A proline on one helix of the target marked this site, its ring lying against nonpolar side chains of the binder. The target was CorR, a DNA-binding response regulator from Pseudomonadota, or possibly a single domain of it.

Target sequence: MPSSSILLIDDHVLFRSSVALMLEIRLPVGTTVSEASRIEQALAQALPAPDLILLDLQLESANGLEGIALLQERWPLARVVIVSAFDRDAIVCEAIQRGAVEFHSKTECPEHLLQRIQALLSGEPPEPRTIASTPLTLTSRQRQVLGLLCQGLTNKEIASQLWRSEHTVRSHVQAILTILQASCRTEAADTARRLGLVL

We began with a 74-residue minibinder that met CorR with two helices.

Starting sequence: PSEEDRRRERRIRELRRELVRLYERRDELYELHARAARAGDVPRALAFMAMAGEVQKRINAANYEIEDLEAEGQ

Predicted structure:
Amino acid sequence: MPSSSILLIDDHVLFRSSVALMLEIRLPVGTTVSEASRIEQALAQALPAPDLILLDLQLESANGLEGIALLQERWPLARVVIVSAFDRDAIVCEAIQRGAVEFHSKTECPEHLLQRIQALLSGEPPEPRTIASTPLTLTSRQRQVLGLLCQGLTNKEIASQLWRSEHTVRSHVQAILTILQASCRTEAADTARRLGLVL
Amino acid sequence: PSEEDRRRERRIRELRRELVRLYERRDELYELHARAARAGDVPRALAFMAMAGEVQKRINAANYEIEDLEAEGQ
Repeated sequence: MPSSSILLIDDHVLFRSSVALMLEIRLPVGTTVSEASRIEQALAQALPAPDLILLDLQLESANGLEGIALLQERWPLARVVIVSAFDRDAIVCEAIQRGAVEFHSKTECPEHLLQRIQALLSGEPPEPRTIASTPLTLTSRQRQVLGLLCQGLTNKEIASQLWRSEHTVRSHVQAILTILQASCRTEAADTARRLGLVL
Repeated sequence: PSEEDRRRERRIRELRRELVRLYERRDELYELHARAARAGDVPRALAFMAMAGEVQKRINAANYEIEDLEAEGQ
């Protein structure tokens, strides 16, 4: 009888060990749980082809989002699930667009994570992540400001082009950051491009 | 440097000190989780992991505020 194989990639030793132990207790006998602290370490190991990969995005050595494609190239049948403290909606959306089947925040209930892992190993389909039940609605002015922000213009330059005060532009930028749940202009621009809100 | 810049820098230092305490608390909770799990006490192990998740919410909030404050200072 084939057994399930899970690969955990997380450089936080205590968290990774804790998840591995819970999986060994809760999953059927014969399930193997392999661990790695870095993506390149995981790729270099002679591991059994995993059915499921639990990947942290906040790895010191590499951008975890770029790791999704590398893992899928190495193990094309593996399902990649993100388990990360870095849980902004823009990052969640990007991870799913890059091929992760689910995203689970480290702030979430651990019982839900375990239930989803069990369901995925049993062949159940991924659960859709609802990314903000409220639609992303940008006003026409907000879209103008976002477009110029993505071109790299400063608030002063945007204010000049739109014939508005810098204070008004700053207000629009703050609203855009809130709507896109971005912490800074660079993140907002990246999110907007990935979501197709600008060209 | 403006008074606003000095206030912003003080706030960032306060948040970074709080982060040190929060990371320590999270790691303590993960250790308690591991002990409970090795003892076969699954309900307690899950409770400690959930408590670490609540600490992680506070860690995320502090890091996000630092990022906001650093962006304002540019």

Every structure and outcome that follows was predicted by a model, and none was tested at the bench. Each trial made two mutations in the best binder so far, which we'll call the template.

## Trial 1: V42Q and N60Y

Both mutations fell on the binder's second helix. V42 grazed the target's M22 and I25, while N60 hydrogen-bonded to the target's D87 and A85 backbone. The variant was expected to be a much weaker binder. It could not be placed reliably on CorR, perhaps because tyrosine was too large to reproduce asparagine's bonds, though V42Q may have contributed.

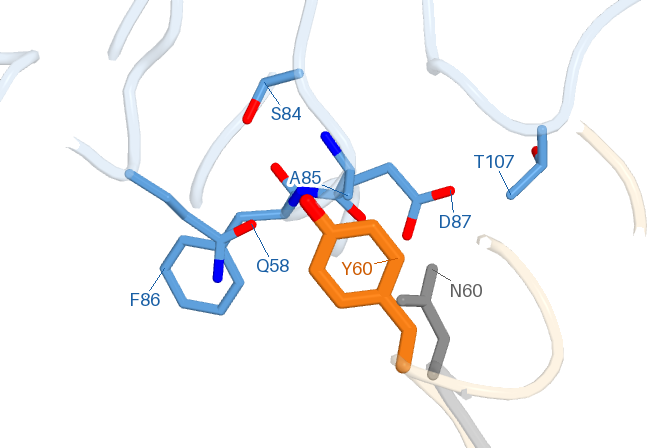
N60Y near target A85 and D87, with the old side chain gray, the new one orange and target residues blue. Dashes in these pictures mark polar contacts in a single prediction; the discussion ignores those that don't recur across predictions.

## Trial 2: H33K and A71K

On the first helix, H33 rested against the target's S18 and M22 and hydrogen-bonded to the S18 backbone. A71, late in the second helix, just reached target S183. These lysines were predicted to be very harmful. No dependable complex emerged; a positive charge may have been unwelcome so near the target's nonpolar M22.

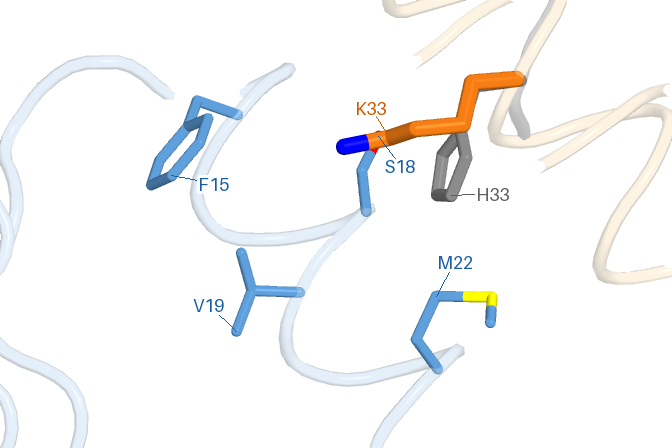
H33K with target F15, S18, V19 and M22.

## Trial 3: G53T and Y64E

Back on the second helix, G53 skimmed the target's K106 and T107, and Y64 hydrogen-bonded to target D87 while leaning on R88. Predicted binding fell sharply. The position of the binder became uncertain, but we could suspect crowding by the threonine, or repulsion between the glutamate and target D87.

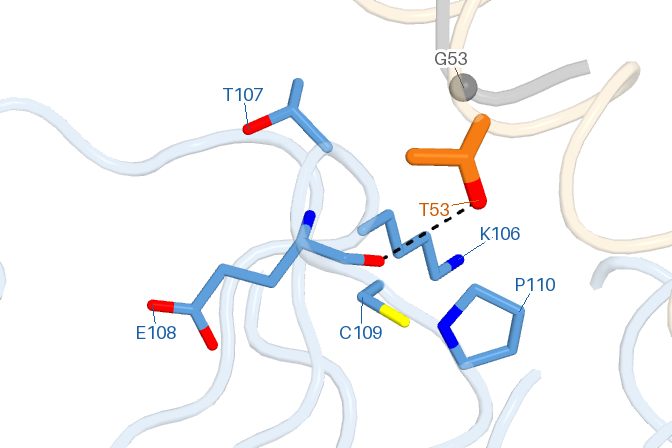
G53T beside target K106, T107 and P110.

## Trial 4: R26I and A50L

The binder's R26, on the first helix, hydrogen-bonded to target H12. A50, on the second, sat against our proline, target P110. This more hydrophobic design was expected to bind far more weakly. It found no clear resting place, possibly because a hydrogen bond was gone or because leucine overfilled the space beside the proline.

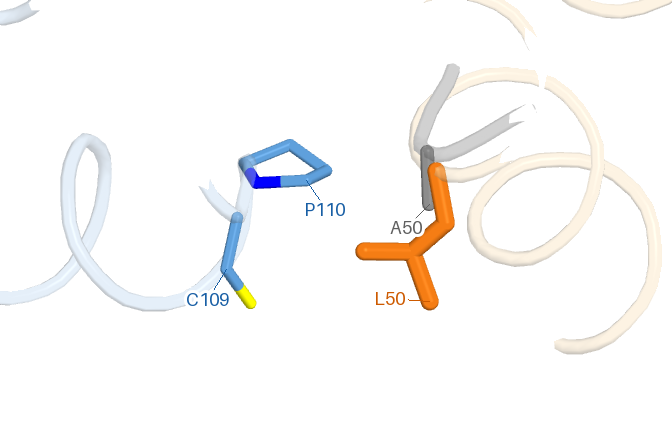
A50L next to target C109 and P110.

## Trial 5: A37M and A45K

Next came two alanines: A37 on the first helix touched target L21, and A45 on the second brushed target M22. Enlarging both was predicted to do severe harm. There was no trustworthy structure to inspect, although methionine might have been too bulky, and lysine might have been repelled by the target's R26.

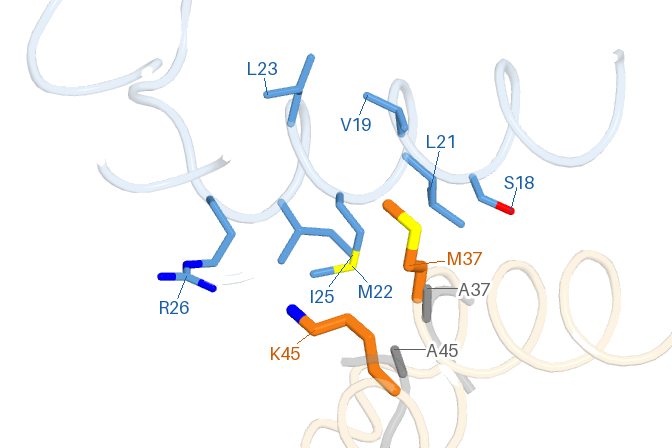
A37M and A45K with target L21, M22 and R26.

## Trial 6: P43D and A45D

Near the start of the second helix, P43 had no lasting contact with CorR, and A45 only its light touch on target M22. The two aspartates were predicted to be helpful, and both entered the template.

D45 formed a salt bridge with the target's R26, which also gained contacts with the binder's L46 and V42 backbone. D43 still had no steady partner. Binder H33 lost target M22, and binder M49 traded target F15 for S18. Charge pairing was a plausible source of the gain, but replacing the proline could also have mattered.

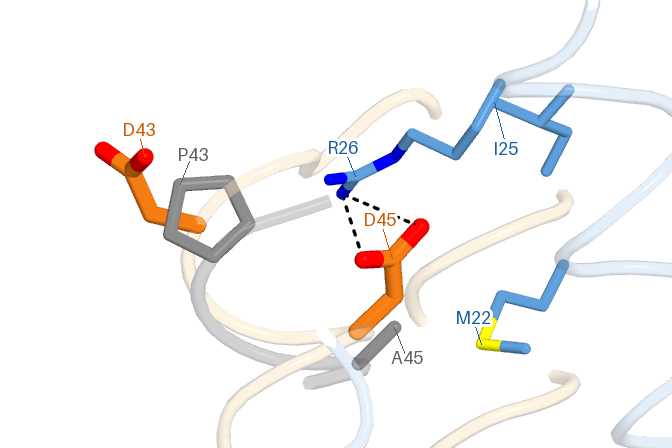
A45D and P43D with target M22, I25 and R26.

## Trial 7: D27N and M49A

In the new template, D27 on the first helix hydrogen-bonded to the target's H12 and touched its L14. M49 on the second lay against target S18 and P110. The result was expected to be a far weaker binder. No convincing complex was found, and trimming methionine to alanine may have left a hollow in the interface.

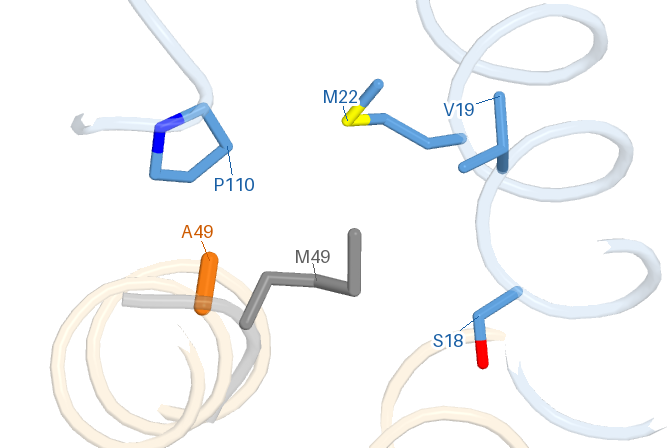
M49A among target S18, V19, M22 and P110.

## Trial 8: M49W and Q56D

The same methionine now became tryptophan. Farther along its helix, Q56 had touched the target loop residues A85, K106 and T107. The prediction for this pair was strongly harmful. The model could not settle on an arrangement, so it was only a guess that the rigid ring fitted poorly or that aspartate was too short and polar.

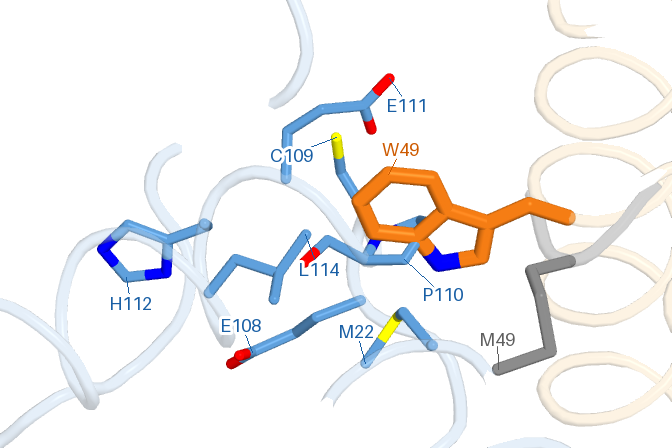
M49W with target M22, P110 and E111.

## Trial 9: H33M and K57R

H33 still touched target S18 and bonded to its backbone, while K57 on the second helix leaned on target T107. This variant was expected to be a stronger binder, and it became the template.

M33 lay against target F15 and S18, hydrogen-bonding to S18 through its own backbone, and R57 added a hydrogen bond to the target's T107 backbone. Binder A37 gained target S18, and binder V42 gained target I25 and R26. Meanwhile, binder D27 let go of target H12 and L14, and binder Y30 also lost L14. Flexible, nonpolar methionine probably suited the phenylalanine, though the arginine could have shared the credit.

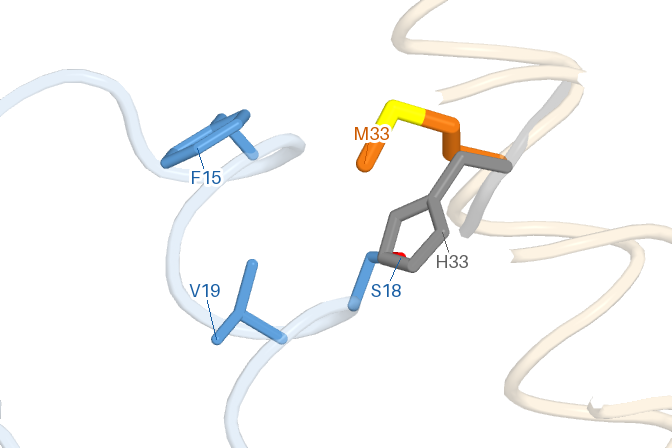
H33M beside target F15, S18 and V19.

## Trial 10: Q56L and D68E

On the second helix, Q56 now touched target A85 and T107, and D68 had no regular partner on CorR. Together the mutations were predicted to be helpful, so both were carried forward. L56 settled against target A85 and K106, while E68 stayed unengaged. Leucine may have matched the alanine's methyl group and the lysine's hydrocarbon stem, although it was never tried alone.

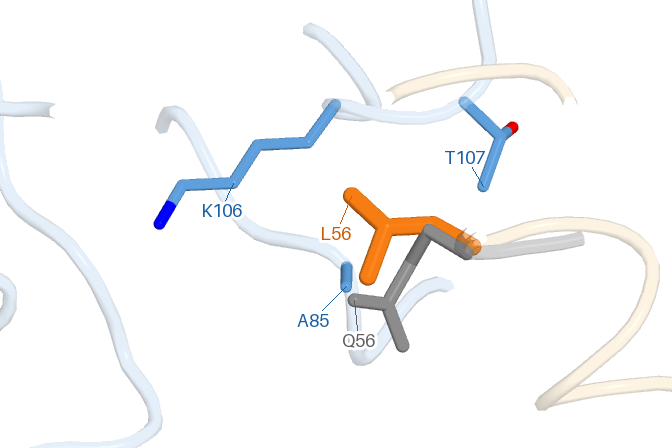
Q56L with target A85, K106 and T107.

## Trial 11: M49V and R57E

By now M49 nestled among the target's F15, V19, M22 and P110, and R57 rested on target T107. A much weaker binder was predicted. Its placement was unreliable; valine may have been too short to fill that hydrophobic space, and the charge reversal could have added to the damage.

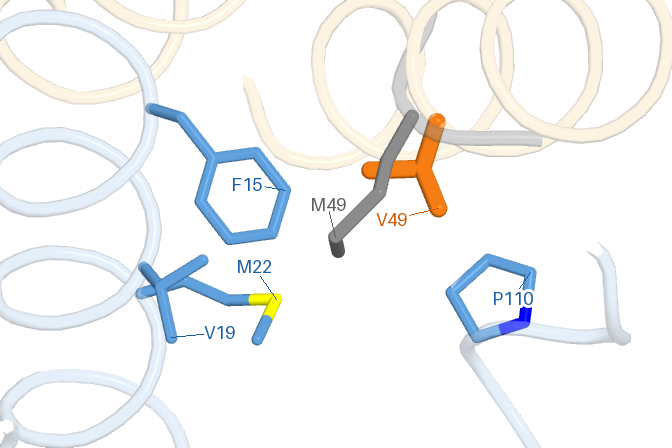
M49V among target F15, V19, M22 and P110.

## Trial 12: R26H and E31L

On the first helix, the binder's R26 now only grazed target H12, while E31 lay against target L14. This combination was predicted to be highly harmful. It gave no credible complex, and the old contacts did not explain why, since leucine beside leucine looked reasonable.

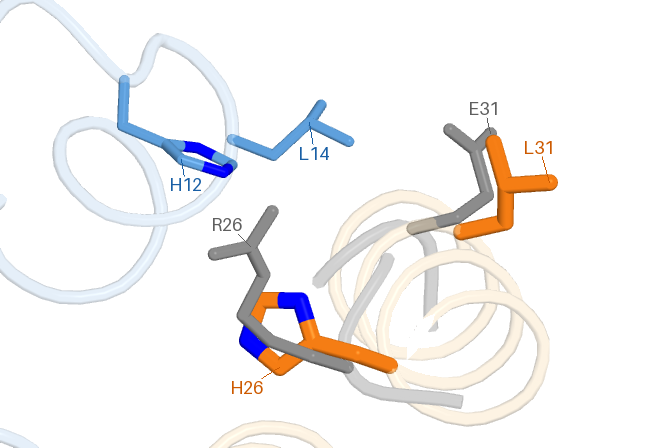
E31L and R26H with target H12 and L14.

## Trial 13: R38S and D45E

R38, late in the first helix, brushed target L21. D45 by this stage hydrogen-bonded to target S18 in place of its earlier salt bridge. The pair was predicted to be harmless, with about the same binding, and the template stayed as it was.

S38 kept the faint contact, and E45 rested against target S18 and M22. Binder A34 gained a backbone hydrogen bond to target S18 but lost target L14. Apparently either acidic side chain could fit at position 45.

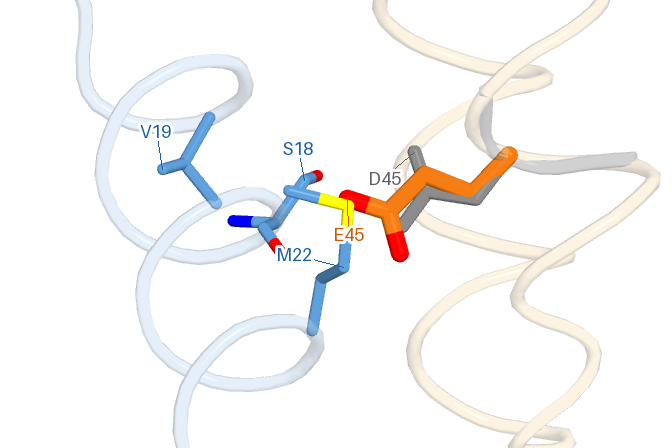
D45E near target S18, V19 and M22.

## Trial 14: N60T and Q74M

N60 still held its hydrogen bonds to the target's D87 and A85 backbone, whereas Q74, at the binder's tail, had no persistent contact. The variant was expected to be a weaker binder. T60 lost both bonds and scarcely reached target A85, while M74 remained free. Those missing bonds were the likeliest cause.

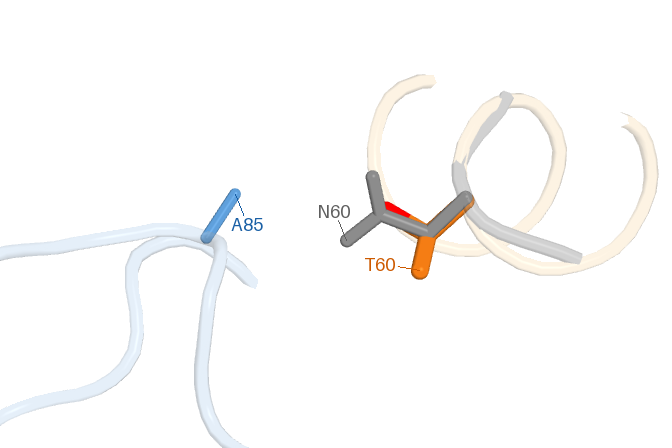
N60T beside target A85.

## Trial 15: L46R and M49V

L46 lay against target M22 and P110. One turn along the second helix, M49 shared those partners and also reached target F15 and V19. Here the predicted harm was large. With no secure structure, we could only infer that a charge and a shortened side chain suited this oily patch poorly.

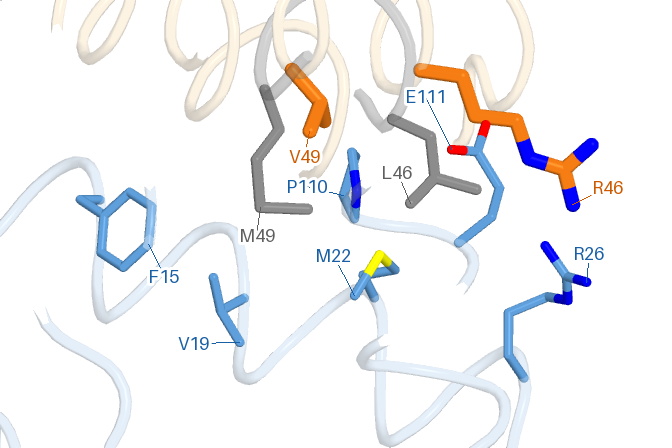
M49V and L46R with target F15, V19, M22 and P110.

## Trial 16: A37K and V42M

These positions flanked the turn between the binder's helices. A37 touched target S18 and L21, and V42 touched target M22, I25 and R26. The design was expected to bind much more weakly. It lacked a well-defined position on CorR, perhaps because longer side chains pushed the surfaces apart. Both trials that enlarged A37 fared badly, though each carried another mutation.

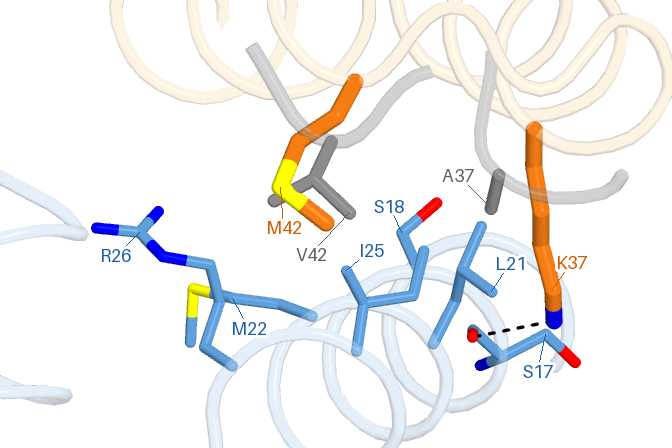
A37K and V42M with target S18, L21, M22, I25 and R26.

## Trial 17: L46K and N60D

L46 covered target M22 and P110, and N60 bonded to the target loop carrying A85 and D87. Charging both positions was predicted to be very harmful. No reliable complex resulted. Lysine may have disrupted the nonpolar packing, while aspartate, lacking asparagine's donor group, could have been repelled by target D87.

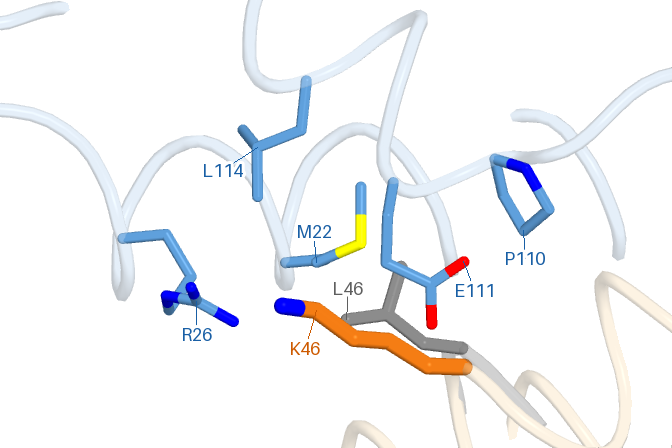
L46K near target M22, R26, P110 and E111.

## What CorR wanted from a binder

The best design came from trial 10 and carried H33M, P43D, A45D, Q56L, K57R and D68E. It was expected to be a far stronger binder than the starting design, and its interface was modelled with confidence.

Final sequence: PSEEDRRRERRIRELRRELVRLYERRDELYELMARAARAGDVDRDLAFMAMAGEVLRRINAANYEIEELEAEGQ

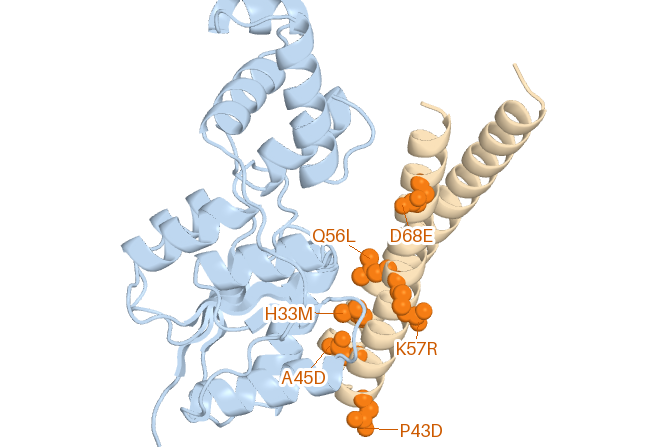
The final complex, with the target pale blue, the binder pale orange and side chains that differ from the start as orange spheres.

Because mutations came in pairs, the lessons for single positions remained inferences. The predictions favored a hydrophobic center, with the binder's M33, L46 and M49 covering the patch formed by target F15, V19, M22 and P110. Around it they favored compact side chains at binder positions 37, 42, 50 and 53, and an acidic one at 45, near target S18 and R26.

Along the target's loops, they favored leucine at binder position 56 against A85 and K106, arginine at 57 against T107, and asparagine at 60 bonding to A85 and D87. At the edges, binder Y30 and E31 met target H12 and L14, and binder Y64 and E67 met target R88.

They disfavored designs that swapped the binder's M49 for a short or bulky side chain, put a positive charge at 33, 37, 45 or 46, enlarged the compact positions, or gave up the amide at 60.